# A nanobody against a *Barnesiella* pentapeptide repeat protein

The target is a pentapeptide repeat-containing protein from *Barnesiella*, possibly a single domain of it.

Target sequence: MKEDLKYKGVDFSDIESDREFYGCTFEECSFARVKLTNVLFSRCEFIRCDFSLCKIYGVSFQDVRFVGCKMLGVDFTGCKGLLSSFDFEKCLLQFSSFIGMKLKSCNFIDCNLEEADFTECNLAEANFDRAVLNRTVFFHTNLEQADFSTAIGYEIDPRHNSLRKA

Starting nanobody (VHH): QVQLVESGGGLVQPGGSLRLSCAASGFTVSDAYMNWYRQVPGQGLEWVTSIDDDGDTYYADSVKGRFTVSRDNPKSTVSLQMNSLKPEDTGVYYCMALILGSKMSRHWGQGTQVTVSS

Co-folded model of the target and the binder:
């Protein structure tokens, strides 16, 4: 168990399975292509970290913030059943997947979500301020009251999505 | 042209077994994350299992110990062996590929029906 630690510039390529982090800050760290088996992050913040192609199957993210992170191809659908308690700001999330997740009120501020997959998500009240949504998949997605006012590139079929007050 | 074709679904009694196959063309399967999802009646689309480009395998808690994913690179196939099947496993099973490289792409198969019923 690691509590209230600050990591800067660390390569986590050899992180142990079942590791727990509470209240930790990760700045300019690399998790690229790392296999994070059953790791827990609670109340953690990731600033300018690289998670591209990170394998997060069985990982828990609880009350986590990602700021300026590169997260290409990350599949969040394999995580343990997270309640929507993480947020993204200025992240590169191309080809990420959130299929079936509960992300109510989740922030995707200034994020690149090109080709991200939100099939069957609950994104009610989600904030897509300045998000890039080219070819982002919304299929059977709850987007009620979601904010797209400054987002670009989206195509959302109302026959397959809930868009009330969006 | 990338194509994924699932096969092997059918009707089986509880406790039985089925083996699903996903035939892939247009890419090298070891250059992709290969995934199985299922659409369960009255529930959403849910992740079942994955095999990554390194050949490591990952399973949802609901199927661990009963399902085994494997990959046959020469035959360009990914298989899902499903044992000790339960009525809760009923659904349409989809193969999905996230193809890695300088330009990533995501592709879905058309699905194969699995029905577990007495």
């Amino acid at each position: 168990m690691k509590e209230d630690l600050k990591y800067k510039g660390v390569d986590f390529s050899d992180i142990e399975s079942d590791r727990e982090f509470y209240g930790c800050t990760f700045e300019e760290c690399s998790f690229a292509r790392v296999k994070l088996t059953n790791v827990l992050f609670s109340r953690c913040e990731f600033i300018r970290c690289d998670f591209s192609l990170c394998k997060i199957y069985g990982v828990s993210f609880q009350d986590v913030r990602f700021v300026g992170c590169k997260m290409l191809g990350v599949d969040f659908t394999g995580c343990k059943g997270l309640l929507s308690s993480f947020d993204f700001e200025k992240c590169l999330l191309q080809f990420s997947s959130f299929i079936g997740m509960k992300l109510k009120s989740c922030n995707f501020i200034d994020c690149n979500l090109e080709e991200a997959d939100f099939t069957e998500c609950n994104l009610a009240e989600a904030n897509f301020d300045r998000a890039v949504l080219n070819r982002t998949v919304f299929f059977h997605t709850n987007l009620e009251q979601a904010d797209f006012s400054t987002a670009i590139g989206y195509e959302i079929d109302p026959r397959h999505n809930s868009l009330r007050k969006a | 042209q990338v194509q994924l074709v699932e096969s092997g679904g059918g009707l089986v009694q509880p406790g039985g077994s089925l083996r699903l196959s996903c035939a892939a063309s247009g890419f090298t399967v070891s250059d992709a994350y290969m995934n199985w999802y299922r659409q369960v009646p009255g529930q959403g689309l849910e992740w079942v299992t994955s095999i990554d480009d390194d050949g490591d395998t990952y399973y949802a808690d609901s199927v661990k110990g009963r399902f085994t994913v494997s990959r046959d690179n020469p035959k360009s196939t990914v298989s899902l062996q499903m044992n000790s099947l339960k009525p809760e496993d009923t659904g349409v099973y989809y193969c999905m590929a996230l193809i890695l490289g300088s330009k990533m792409s995501r592709h879905w198969g058309q699905g194969t029906q699995v029905t577990v019923s007495s």

The site consists mostly of loop residues from neighboring repeats. One side presents the target's K35, L53, K55 and Y57, and the other its F95, I99 and E115. Numbering runs sequentially along each chain and follows no antibody scheme.

The effect of each change is inferred from a computed model of the complex, so neither structures nor outcomes are measured. Each variant is made from the running best and compared with it.

## CDR2 and the base of CDR3

The first variant combines D53S, D56L and Y58R in CDR2, and its predicted binding is much weaker. In the starting design, binder D53 and D56 form salt bridges with target R33 and K35, while binder Y58 rests against target Y57. The variant has no reliable pose. Removing two acids and adding a base plausibly suits this positive patch poorly, but no one change can be blamed.

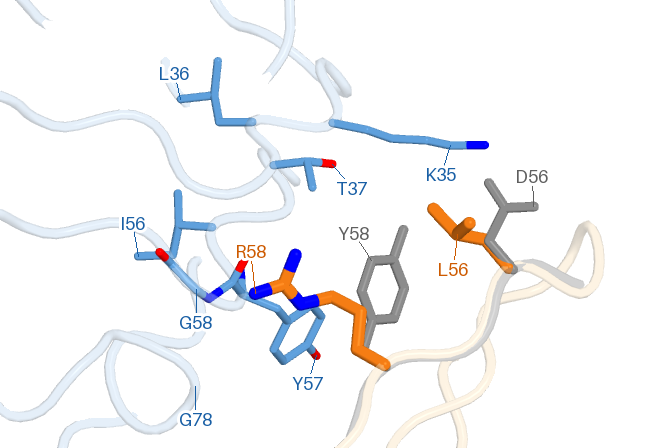
Y58R and D56L laid onto the earlier pose near target K35 and Y57, with old side chains gray, new ones orange and target residues blue. Here and below, any dashes link polar atoms that lie close in one sampled model; the text goes by what most predictions agree on, which may be fewer bonds.

With Y58H alone, predicted binding is reduced. Histidine still touches target Y57, so the contacts do not explain the loss. Its smaller, more polar ring may make a poorer packing partner.

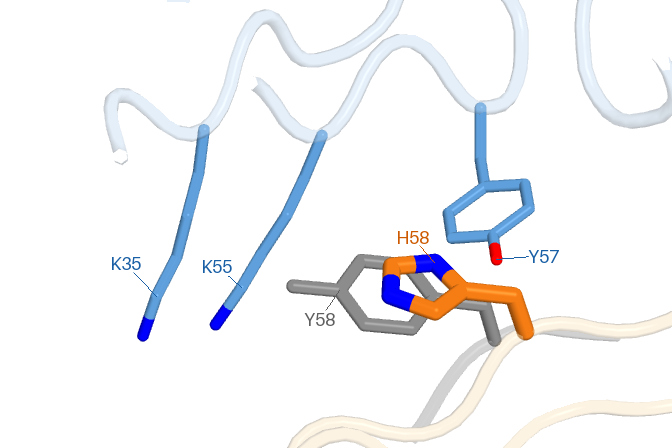
Y58H beside target K35, K55 and Y57.

L98I, in CDR3, scores far below the running best in the calculation. Leucine lies against target F95, whereas the isoleucine variant cannot be placed with confidence. The two residues are isomers, so shape is the likely issue: isoleucine branches closer to the backbone and may disturb the loop.

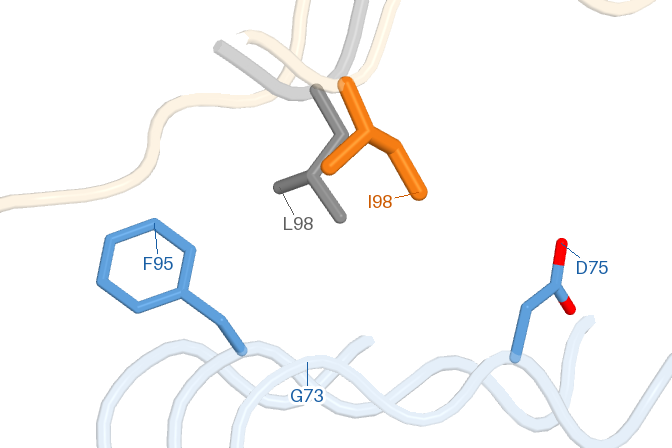
L98I with target G73, D75 and F95.

Next come Y58F and I99V, and predicted binding is improved. Where tyrosine met only target Y57, phenylalanine also reaches K35 and K55. Lysine has a long hydrocarbon stem that can lie against a nonpolar ring. Binder position 99 makes no steady contact before or after, which points toward F58, although the pair is not separated. Both changes enter the running best.

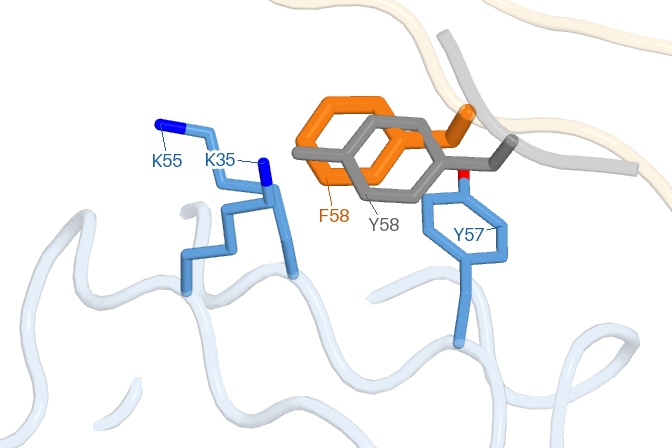
Y58F among target K35, K55 and Y57.

D52R is strongly disfavored by the calculation. Binder D52 lies against target K55 and forms a salt bridge with it, and with arginine no dependable pose emerges. Repulsion between the new positive charge and that lysine is a reasonable explanation.

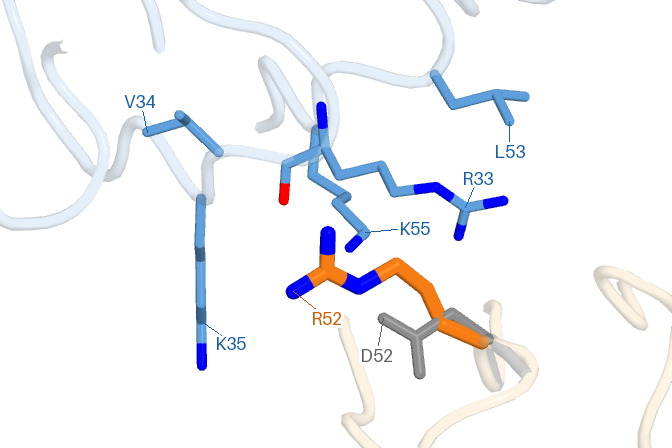
D52R laid onto the earlier pose near target K35, L53 and K55.

## CDR1 and its neighboring loops

A variant carrying Y33R, D53N and L100I outperforms the running best in silico. Binder Y33 touched target L53 and K55 and hydrogen-bonded to the L53 backbone. Arginine, a long and flexible donor, bonds to the backbone of target G73 instead. Binder N53 gives up the salt bridge to target R33 and only grazes it, while I100 keeps leucine's contact with target L53.

Elsewhere, binder S50 now meets target Y57, and binder D54 gains a salt bridge to target K55. The credit cannot be divided among the three changes, and all are carried forward.

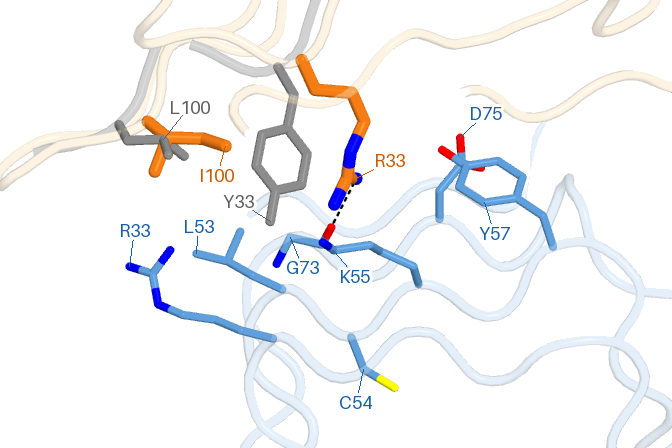
Y33R and L100I with target L53, K55, G73 and D75.

Predicted binding is stronger with D52W. The aspartate's salt bridge to target K55 is gone, but tryptophan spreads across target L53, K55 and Y57 and hydrogen-bonds to Y57, while binder S50 loses its own bond to that tyrosine. Binder R33 gains contact with target D75, and binder D56 with target K55.

A broad ring seems to serve better here than a charge pair, perhaps because binder D54 already supplies K55 with an acid. This also suggests that the trouble with D52R lay in the added charge more than in the lost bridge. W52 joins the running best.

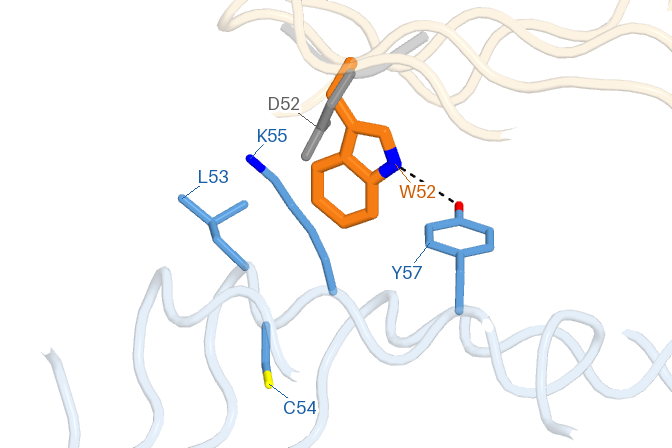
D52W against target L53, K55 and Y57.

Together, R33N, L98K and I100L greatly reduce predicted binding. The changed binder residues had contacted target G73 and D75, F95, and L53, respectively, and the variant has no trustworthy pose. Asparagine may be too short to reach G73, and lysine brings a charge to a nonpolar contact, but neither effect is isolated.

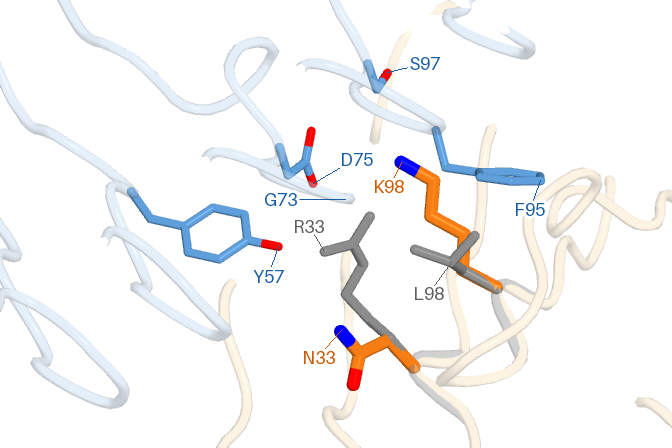
L98K and R33N laid onto the earlier pose near target G73, D75 and F95.

## The two flanks of the site

The pair F58D and S105W underperforms badly in silico. Binder F58 had covered target K35, K55 and Y57, while binder S105 only brushed target F95. No convincing complex is found. Losing a ring on one flank or crowding the other could each contribute.

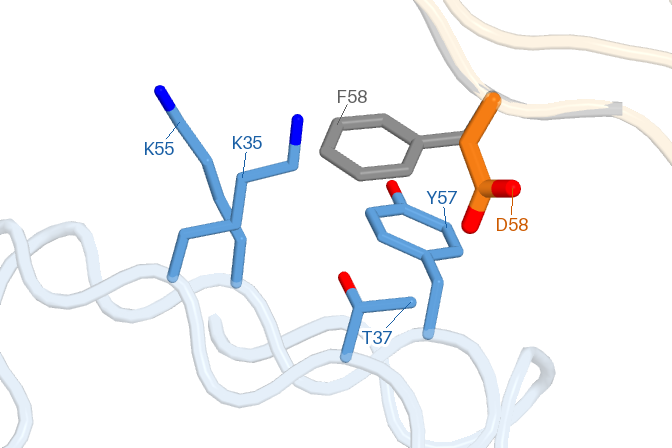
F58D laid onto the earlier pose near target K35, K55 and Y57.

For R33Y, S50L and M104S, predicted binding is far weaker. The changes replace the arginine bonded to target G73, enlarge a serine lying just within reach of target Y57 and D75, and shorten a methionine resting on target F95. With no reliable pose, the cause stays open. Tyrosine at 33 was tolerated in the starting design, though among different neighbors.

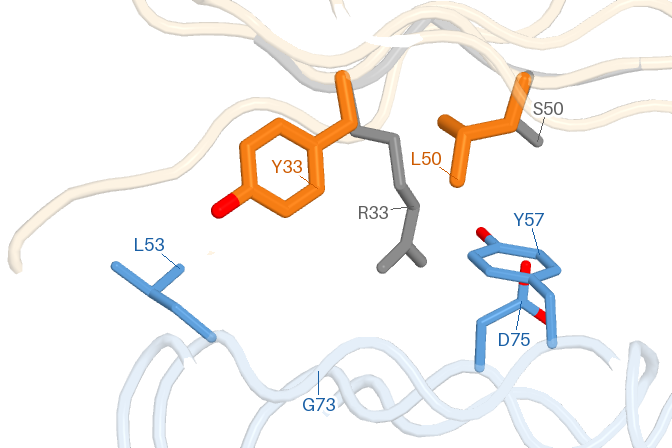
R33Y and S50L laid onto the earlier pose near target L53, Y57, G73 and D75.

The calculation heavily disfavors the combination of F58I, S105D and R106E. Besides removing the ring at 58, it replaces binder R106, which donates hydrogen bonds to the backbone of target F95, S96 and E115. Glutamate's side chain cannot donate these bonds, and both new acids may be repelled by target E115 and D117. The variant's pose is too uncertain to check either idea.

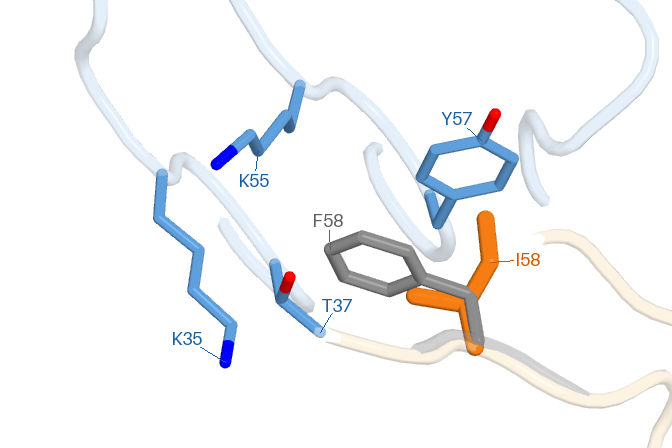
F58I laid onto the earlier pose near target K35, K55 and Y57.

D54Q with R106T also scores far below the running best in silico. Glutamine cannot keep binder D54's salt bridge to target K55, and threonine is probably too short to span the backbone groups that R106 reaches. Again the placement is uncertain, and the loss belongs to the pair.

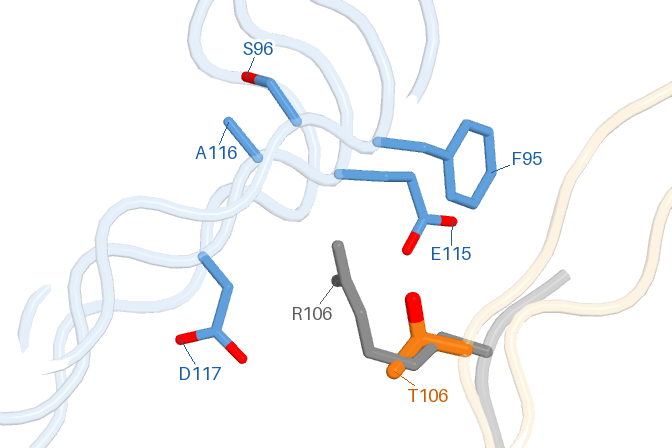
R106T beside target F95, S96, E115 and D117.

## CDR2 around the target's lysines

With F58Q alone, predicted binding is sharply reduced. Glutamine retains contact with target Y57 but loses K35 and K55. Binder W52 also loses its packing and hydrogen bond with Y57, and binder R33 leaves target D75. Binder R106 gains contact with target F95, evidently too little to compensate. The ring at 58 appears to support its neighbors as well as making contacts of its own.

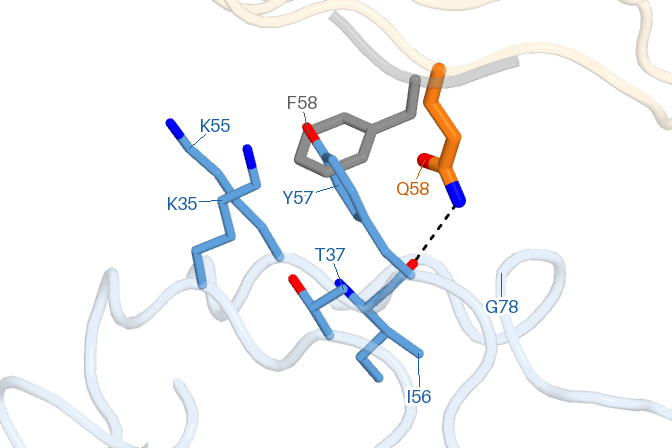
F58Q with target K35, K55 and Y57.

F58D, now on its own, underperforms in silico by a wide margin. Aspartate forms a salt bridge with target K35 and still touches Y57, but no longer lies against either lysine. Binder Y37 and S50 gain hydrogen bonds to target D75 and Y57, and binder D56 meets target K35. Meanwhile, W52 loses its hydrogen bond and binder R33 its contact with D75.

The new polar contacts apparently cannot replace the aromatic surface. This change alone could therefore account for much of the loss seen when it was paired with S105W.

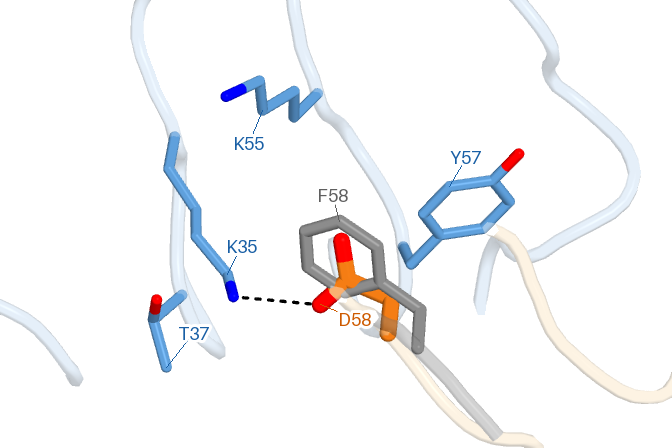
F58D with target K35, K55 and Y57.

Predicted binding is weaker after D56S. Serine still touches target K55 but cannot form the salt bridge that aspartate now makes there. The charge at binder position 56 therefore seems useful, even with D54 engaging the same lysine.

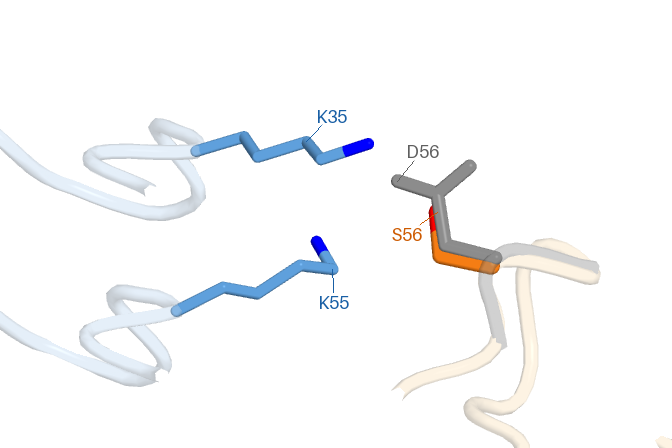
D56S near target K35 and K55.

## CDR3 around target F95 and E115

D54N and L98R together are strongly disfavored by the calculation. Asparagine removes the charge that paired with target K55, and arginine replaces the leucine next to target F95. No confident placement results. Both changes echo earlier losses at these positions, but their shares are unknown.

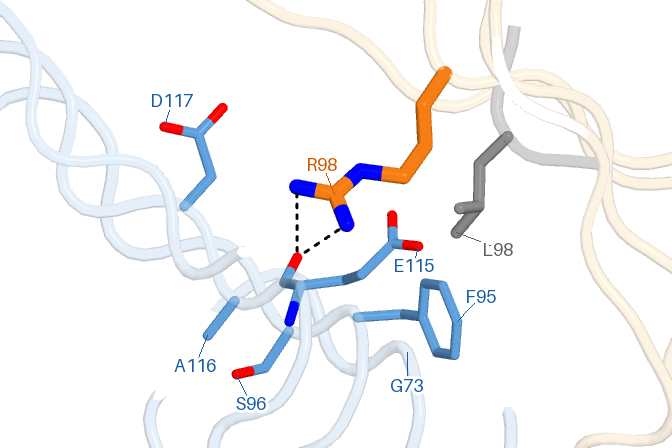
L98R near target F95, S96, E115 and D117.

With M104D, predicted binding is improved. Methionine lay against target F95, whereas aspartate uses its backbone to hydrogen-bond with target E115. Its side chain also sits close to that glutamate, a pairing of like charges that would normally be unfavorable.

The surrounding contacts shift as well. Binder I100 moves from target L53 to F95, S105 settles against F95, and K103 reaches target R135. Binder L98 leaves F95, and binder R33 leaves target D75. The gain plausibly comes from this reseating of CDR3 more than from the acid itself. D104 is kept.

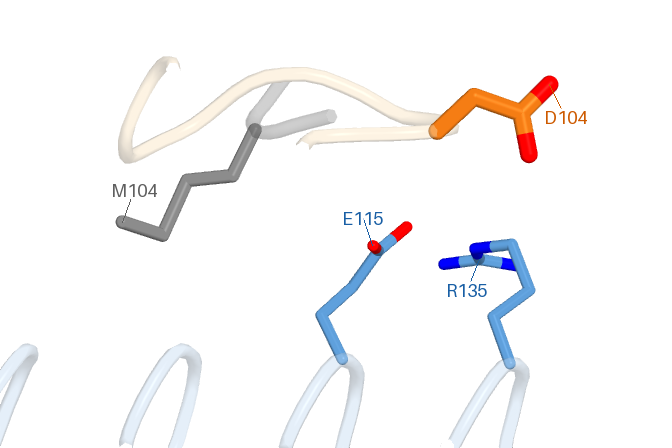
M104D near target E115 and R135, with the old binder laid onto the new pose.

## The whole interface

The best design overall carries Y33R, D52W, D53N, Y58F, I99V, L100I and M104D. Its predicted binding is much stronger than that of the start, and its interface is modelled with confidence.

Final nanobody: QVQLVESGGGLVQPGGSLRLSCAASGFTVSDARMNWYRQVPGQGLEWVTSIWNDGDTFYADSVKGRFTVSRDNPKSTVSLQMNSLKPEDTGVYYCMALVIGSKDSRHWGQGTQVTVSS

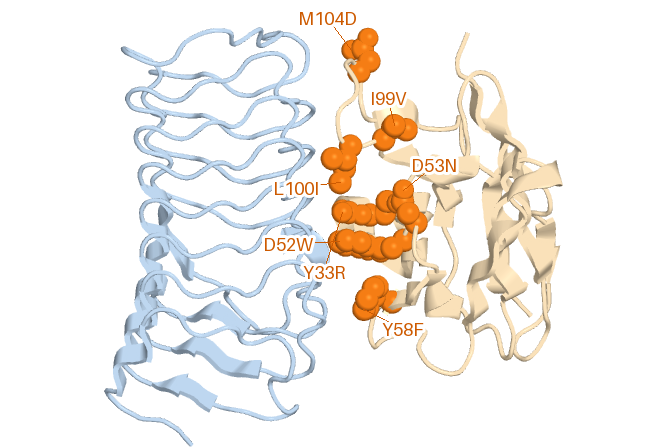
The final complex, with the target pale blue, the binder pale orange and side chains that differ from the start as orange spheres.

Around target K35, L53, K55 and Y57, the predictions favor aromatic surface bordered by acids. Binder W52 and F58 cover the nonpolar parts of these side chains, while D54 and D56 pair with the charged tip of K55. Single changes support positions 52, 56 and 58, but D54 is tested only in combinations.

Around target F95 and E115, they favor a CDR3 with I100 and S105 against the ring and with D104 and S105 hydrogen-bonding to the glutamate. Binder R106 bonds to the target backbone and forms a salt bridge with target D117, and binder R33 bonds to target G73. Long, positive donors appear to suit both positions, although neither is tested alone.

The unchanged framework completes the interface. Binder Y37 and W108 rest on target I99, W47 lies against target Y57, T77 and G78, and the L45 backbone bonds to target E120.

The predictions argue against arginine at binder position 52, polar replacements for the ring at 58, and removing the acid at 56. They also favor keeping leucine at 98, where even isoleucine fares poorly, although L98 no longer touches target F95 in the final model.